Designing a minibinder for a PD-(D/E)XK nuclease domain-containing protein

The target is a PD-(D/E)XK nuclease domain-containing protein: MTRDTSTGKVFEQTVLPALEHANYRYRKQVYIGLKPNGRKHIVDLIIYKDDRSKILVSKKWQQANGTAEEKIPFEVIMLARACKQYGYKSAYLVLGGTEDNHRLGTTGWTLRQWYLSGELSQWITDNNLVKIIGFEDFIASINRHEI

The starting binder is: SEFDEQLEKILEQFTPEEQRVIKKYARRLYKAMMQDTDEGAKEMIKYFSLLKQEMGPENFEKFLLLFFSQ

Predicted starting complex, target first:
Amino acid sequence: MTRDTSTGKVFEQTVLPALEHANYRYRKQVYIGLKPNGRKHIVDLIIYKDDRSKILVSKKWQQANGTAEEKIPFEVIMLARACKQYGYKSAYLVLGGTEDNHRLGTTGWTLRQWYLSGELSQWITDNNLVKIIGFEDFIASINRHEI
Amino acid sequence: SEFDEQLEKILEQFTPEEQRVIKKYARRLYKAMMQDTDEGAKEMIKYFSLLKQEMGPENFEKFLLLFFSQ
Repeated sequence: MTRDTSTGKVFEQTVLPALEHANYRYRKQVYIGLKPNGRKHIVDLIIYKDDRSKILVSKKWQQANGTAEEKIPFEVIMLARACKQYGYKSAYLVLGGTEDNHRLGTTGWTLRQWYLSGELSQWITDNNLVKIIGFEDFIASINRHEI
Repeated sequence: SEFDEQLEKILEQFTPEEQRVIKKYARRLYKAMMQDTDEGAKEMIKYFSLLKQEMGPENFEKFLLLFFSQ
């Protein structure tokens, strides 16, 4: 099992301050139900908006060995189902940094670009219920109050 | 093989016609996933598109859930 704790530290050191600066309320590491395999589904954040709607946030790190790429379709489905079943308004799947396992000409680079295109989300969810978004673009969206 | 065992479990959740579609692409999808190349990723995307087109969105979602939950 390969762990990448640097992604977690970057997330906490950039996204959370941005949320606080933009006056968003949030909770971290929230249990939102069970997966089909019986394991707990824990999202990285729930963001609370002024209209009382709730936004789910999960982060994923792209791995050179393909492990992260395999998990992205599963997480998109799980987030979409959680929104439909439990009344969350929408979800973001935030992809980690651009330089670690994203060498040009690798599986990770090509799949990252395709995931960011939004094509998979359109196939699985209605009206982009789950948005796959890059780390910097997510922070920009927070700063602009567009989440 | 481990893939063959996985595939059999997945197929049990589908009708014979749906199984025919899955059998048509699943091994190629798996082979593409085991590559770490730009070409492998392009093939994965191609087979996702073909599966979605031939299965429809609901069955495609069901297949992805089962395929990636292993």

All structures and changes in binding here are computed predictions, not laboratory measurements.

Is predicted binding gained or reduced with lysine in place of the binder's Met33, leucine in place of Lys42 and asparagine in place of Phe48? On the target, the old residues respectively lean on Glu70, graze Thr110 and lie against Trp114.

Result: Greatly reduced in the prediction, with no reliable placement on the target. Trading an aromatic ring for a small amide beside Trp114 may be costly, though the swaps cannot be separated. The starting design remains the running best.

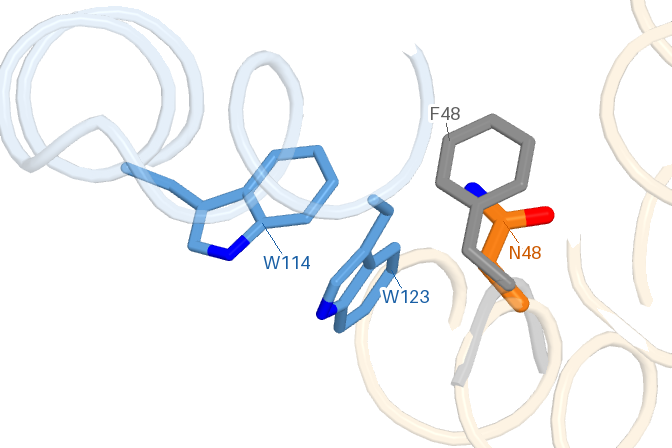
Asparagine in place of Phe48, overlaid on the earlier pose near target Trp114 and Trp123, with the old side chain gray, the new one orange and target residues blue. Here and below, any dashes link polar atoms that lie close in one sampled model; the description keeps to bonds found in a majority of the models.

Is a mutant with tyrosine in place of Phe48 and phenylalanine in place of Leu64 expected to keep, gain or lose binding? Phe48, in the binder's third helix, meets target Trp114, while Leu64, in the fourth, meets target Ile77 and Ile124.

Result: Likely to lose a great deal, and no convincing complex forms. Both swaps add bulk, and one adds a polar hydroxyl, which this hydrophobic patch may not accommodate.

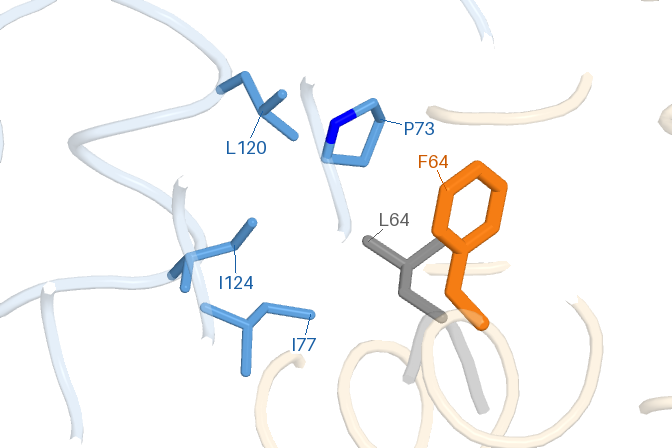
Phenylalanine in place of Leu64, overlaid on the earlier pose near target Pro73, Ile77, Leu120 and Ile124.

Do lysine in place of Met33, leucine in place of Lys42 and lysine in place of Phe68 cost any predicted binding? Met33 and Phe68 both touch target Glu70, Phe68 also meets target Pro73, and Lys42 grazes target Thr110.

Result: Yes, predicted binding falls steeply and the binder's position becomes uncertain. Lysine could in principle pair with Glu70, but that apparently does not make up for the lost nonpolar packing.

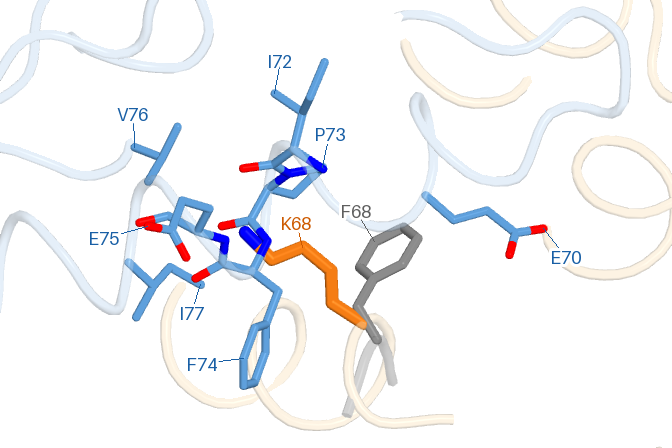
Lysine in place of Phe68, overlaid on the earlier pose near target Glu70, Pro73 and Phe74.

How do tyrosine in place of Thr37, methionine in place of Ala41 and tyrosine in place of Ile45 look for binding? Loop residue Thr37 makes a backbone hydrogen bond to target Thr107. In the third helix, Ala41 nestles against target Thr107, Thr110 and Leu111, and Ile45 against target Trp114.

Result: Very poor; predicted binding deteriorates sharply, with no dependable fit. All the new side chains are larger, so crowding is a plausible cause.

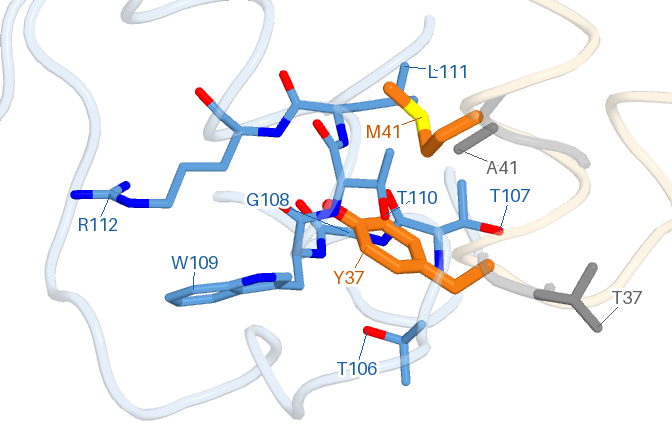
Tyrosine in place of Thr37 and methionine in place of Ala41, overlaid on the earlier pose near target Thr107, Thr110 and Leu111.

Is the target predicted to be held more firmly with arginine in place of Ala41, glutamine in place of Leu64 and asparagine in place of Ser69? Ala41 faces target Thr107, Thr110 and Leu111, Leu64 meets target Ile77 and Ile124, and Ser69, in the binder's tail, touches target Phe74.

Result: No, far less firmly in the model, which cannot place the binder with confidence. Arginine may be too large for its spot, and glutamine brings a polar group between greasy side chains.

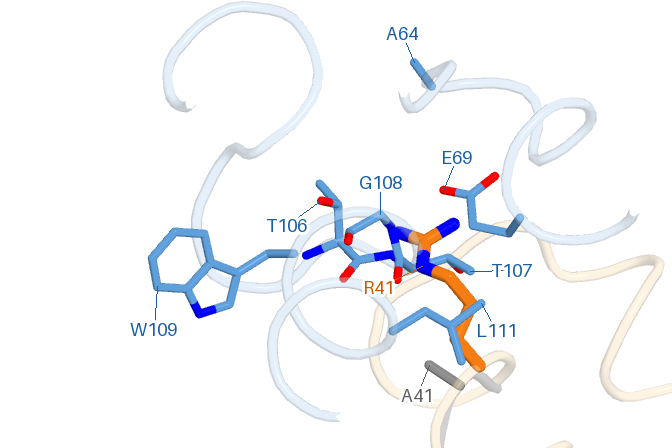
Arginine in place of Ala41, overlaid on the earlier pose near target Thr107, Trp109 and Leu111.

Is modelled binding gained or reduced with isoleucine in place of Ser49, leucine in place of Glu61 and asparagine in place of Phe68? Ser49 touches target Trp123, Glu61 rests on target Ile77 and forms a salt bridge with target Arg81, and Phe68 meets target Glu70 and Pro73.

Result: Heavily reduced in the model, with no credible bound arrangement. Leucine cannot form the salt bridge and asparagine lacks the ring's broad surface, so either could contribute.

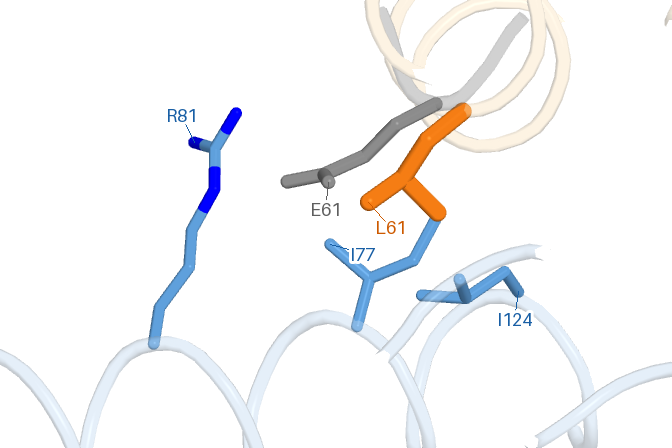
Leucine in place of Glu61, overlaid on the earlier pose near target Ile77, Arg81 and Ile124.

Should we expect binding to be kept, gained or lost with arginine in place of Met33 and isoleucine in place of Ser49? Met33, in the second helix, lies against target Glu70, and Ser49, in the third, against target Trp123.

Result: A large loss is likely, and no trustworthy contacts emerge to explain it. Every mutant so far with a positive charge at 33 or isoleucine at 49 fares badly, but neither change appears alone.

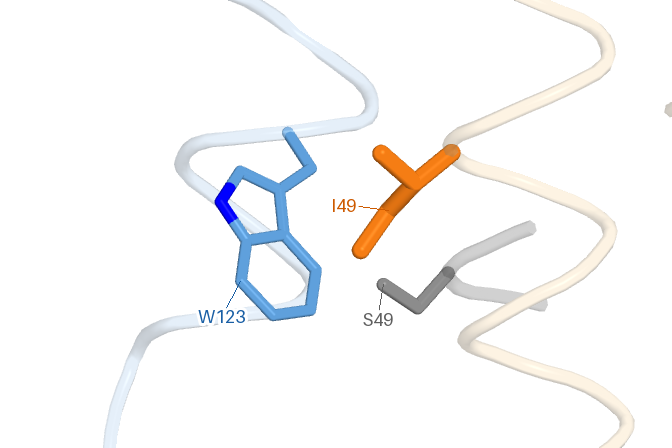
Isoleucine in place of Ser49, beside target Trp123.

Do glycine in place of Ala41 and isoleucine in place of Met44 cost any predicted binding? Both old residues touch target Leu111 from the third helix, and Ala41 also meets target Thr107 and Thr110.

Result: No, predicted binding improves, and this mutant becomes the running best. Gly41 only brushes those neighbors, while Ile44 keeps the Leu111 contact. In the binder's loop, Asp36 now rests on target Thr106, and Thr37 adds a backbone-to-backbone hydrogen bond with target Thr107. Removing the methyl group may let the loop settle closer, though isoleucine could also help.

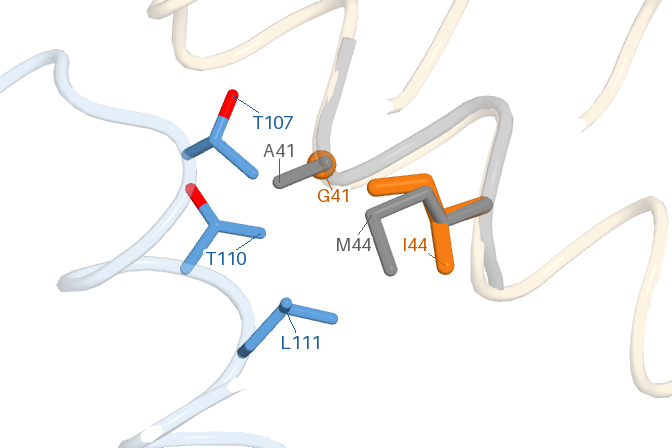
Glycine in place of Ala41 and isoleucine in place of Met44, beside target Thr107, Thr110 and Leu111.

How does binding look with alanine in place of Gly41, methionine in place of Ile44 and methionine in place of Phe67? Gly41 skims target Thr107, Thr110 and Leu111, Ile44 touches target Leu111, and Phe67 has no lasting target contact.

Result: Poor; modelled binding drops a long way. Positions 41 and 44 return to their original packing. Binder Asp36 loses its contact with target Thr106 and its hydrogen bond to target Thr107, and Thr37 loses its backbone-to-backbone bond. This suggests that the Gly41 and Ile44 pair supports the loop's fit, although the swap at 67 may add to the loss.

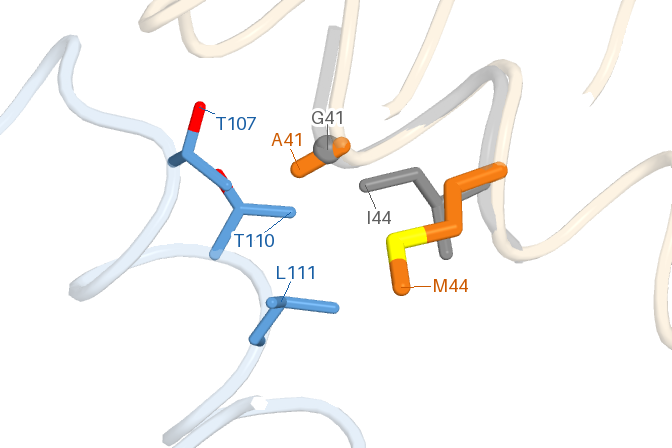
Alanine in place of Gly41 and methionine in place of Ile44, beside target Thr107, Thr110 and Leu111.

Are leucine in place of Asp36, leucine in place of Ile45 and glycine in place of Gln70 expected to hold the target more firmly than the running best does? Asp36 touches target Thr106 and bonds to the backbone of target Thr107. Ile45 meets target Leu111 and Trp114, and the terminal Gln70 has no consistent partner.

Result: No, much less firmly by prediction, without a settled placement. Leucine cannot supply aspartate's hydrogen bond, and the altered branching at 45 may also matter.

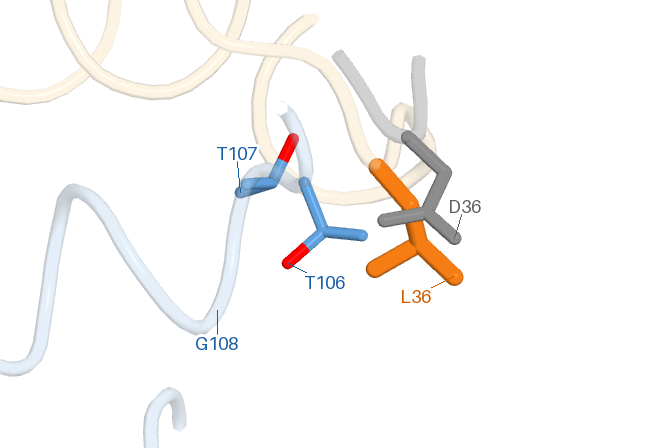
Leucine in place of Asp36, overlaid on the earlier pose near target Thr106, Thr107 and Gly108.

Is computed binding gained or reduced with serine in place of Ile45, methionine in place of Phe48 and aspartate in place of Glu61? Ile45 and Phe48 share target Trp114, Ile45 also touches target Leu111, and Glu61 engages target Ile77 and Arg81.

Result: Computed binding is sharply reduced, and the binder shifts. Ser45 only grazes the target, Met48 moves to target Trp123, and Asp61 bonds to target Thr125 instead of Arg81. Binder Asp36 slides to target Gly108, Trp109 and Thr110, while Met33 leaves target Glu70. Less packing at Trp114 and a shorter acid may together loosen the original arrangement.

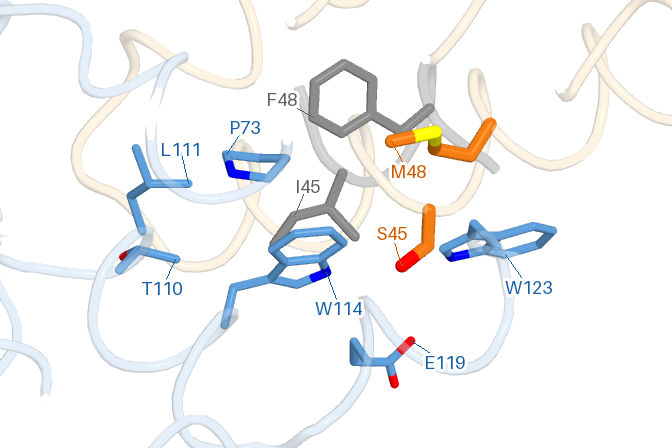
Serine in place of Ile45 and methionine in place of Phe48, near target Leu111, Trp114, Glu119 and Trp123.

Is a mutant with proline in place of Asp36, serine in place of Thr37 and alanine in place of Gly41 expected to keep, gain or lose binding? Asp36 and Thr37 hydrogen-bond to target Thr107, Asp36 also touches target Thr106, and Gly41 skims target Thr107, Thr110 and Leu111.

Result: Likely to lose binding. Pro36 merely brushes Thr107, and Ser37 keeps a bond to it but lacks the backbone-to-backbone one. Ala41 packs more fully and binder Ser69 gains contact with target Phe74, which seemingly does not repay the lost hydrogen bonds.

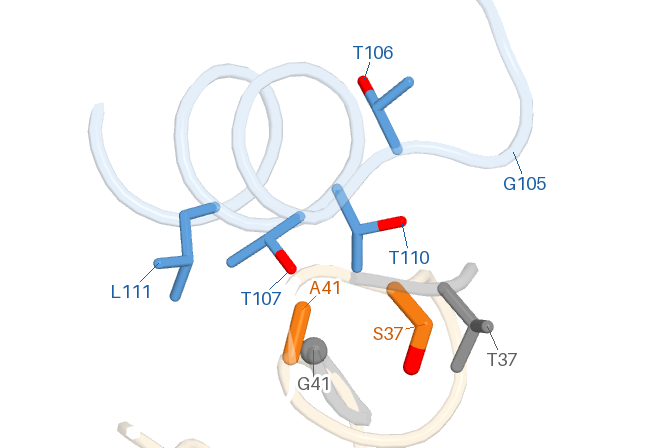
Alanine in place of Gly41 and serine in place of Thr37, near target Thr106, Thr107, Thr110 and Leu111.

Is there a predicted cost to glutamate in place of Asp38, alanine in place of Lys52 and isoleucine in place of Leu64? Asp38 packs and pairs backbones with target Gly105 and hydrogen-bonds to target Thr110. Lys52 lies on target Trp123, and Leu64 on target Ile77 and Ile124.

Result: No, the mutant gains predicted binding, and all these swaps join the running best. Glu38 keeps the Gly105 contacts without the Thr110 bond, Ala52 still touches Trp123, and Ile64 meets target Pro73, Phe74 and Ile77. Binder Gln53 takes over from Ser49 against Trp123, and Glu61 reaches target Ile124 and the backbone of Thr125. The helices may sit more snugly, though no single swap can be credited.

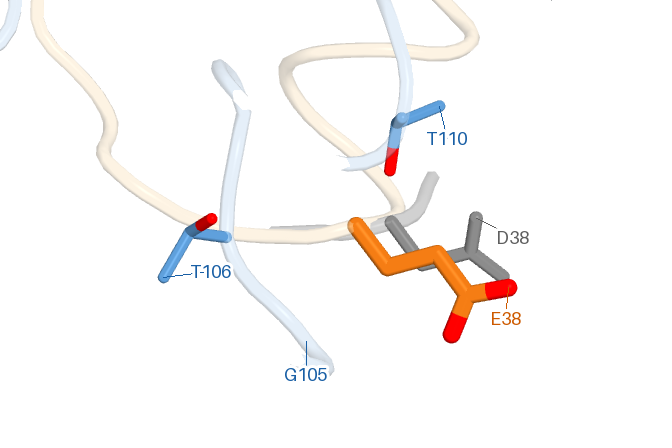
Glutamate in place of Asp38, beside target Gly105, Thr106 and Thr110.

How do glutamate in place of Lys31, serine in place of Pro57 and glycine in place of Asn59 look for binding? Pro57, in the fourth helix, touches target Thr125. Neither nearby Asn59 nor Lys31, in the second helix, keeps a target contact.

Result: Promising; predicted binding improves, and this mutant becomes the running best. Ser57 hydrogen-bonds to the backbone of target Trp123, while binder Phe68 loses a contact with target Lys71. The new bond, which proline cannot donate, may explain the gain. Glu31 and Gly59 make no steady contacts but could act indirectly.

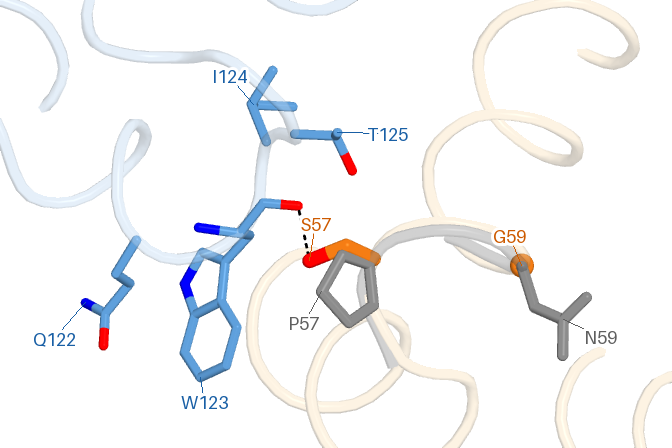
Serine in place of Pro57 and glycine in place of Asn59, with target Gln122, Trp123, Ile124 and Thr125.

Is the target modelled as more firmly bound with leucine in place of Gly41, lysine in place of Ala52 and glutamine in place of Ile64? Gly41 skims target Thr107, Thr110 and Leu111, Ala52 touches target Trp123, and Ile64 meets target Pro73, Phe74 and Ile77.

Result: No, far less firmly in the model, and no reliable complex appears. Earlier designs dock with Lys52, so bulk at 41 and polarity at 64 are the likelier causes.

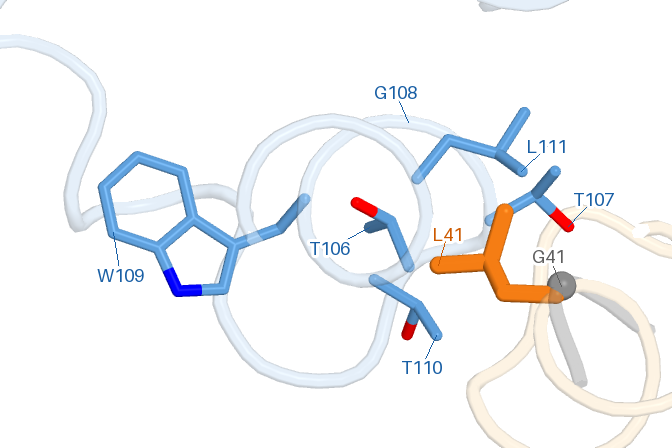
Leucine in place of Gly41, overlaid on the earlier pose near target Thr107, Thr110 and Leu111.

Is predicted binding gained or reduced with tyrosine in place of Ser49, leucine in place of Ser57 and leucine in place of Ser69? Ser49 lightly touches target Trp114 and Trp123, Ser57 bonds to the backbone of Trp123, and Ser69 makes a backbone hydrogen bond to target Asn37.

Result: Strongly reduced in the prediction, with the binder's position unresolved. Leucine at 57 lacks serine's hydroxyl, and tyrosine at 49 may crowd the tryptophans.

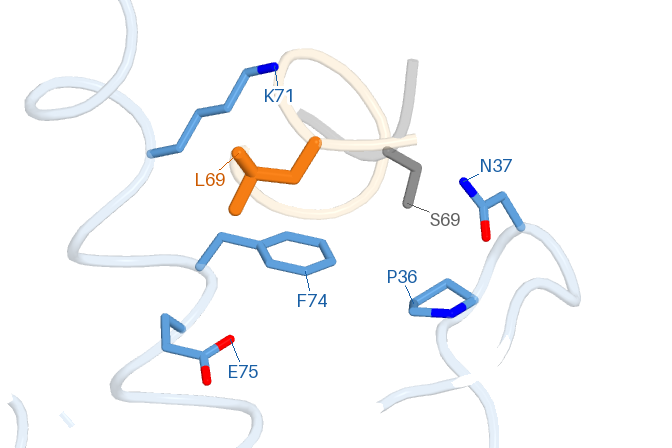
Leucine in place of Ser69, overlaid on the earlier pose near target Pro36, Asn37 and Phe74.

The best design overall carries Glu31, Glu38, Gly41, Ile44, Ala52, Ser57, Gly59 and Ile64. It has a confidently modelled interface and is predicted to bind far better than the starting design.

Its sequence is: SEFDEQLEKILEQFTPEEQRVIKKYARRLYEAMMQDTEEGGKEIIKYFSLLAQEMGSEGFEKFILLFFSQ

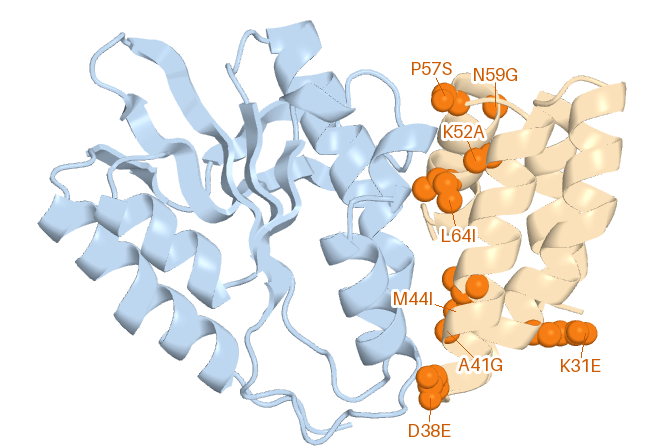
The whole final complex, with the target pale blue, the binder pale orange and side chains that differ from the start as orange spheres.

What does this target want from a binder? The predictions favor hydrophobic side chains along the third and fourth helices. Binder Ile44, Ile45 and Phe48 cover target Leu111 and Trp114, while Ile64, Leu65 and Phe68 cover the patch around target Pro73, Phe74 and Ile77. Binder Ala52, Gln53 and Phe60 gather at target Trp123, and Met33 rests on target Glu70.

They also favor a close fit of binder residues 35 to 38 along target Gly105 to Thr107, rich in backbone hydrogen bonds and supported by glycine at 41 together with isoleucine at 44. Elsewhere they favor a small hydrogen-bond donor at 57 and a glutamate at 61 that reaches both target Arg81 and Thr125.

The predictions disfavor mutants with bulk at binder positions 41 or 49, a positive charge at 33, glutamine or phenylalanine at 64, polar replacements at 45, 48 or 68, or the loss of Asp36 or Glu61. Every swap comes in combination with others, so these preferences are inferences from the pattern as a whole.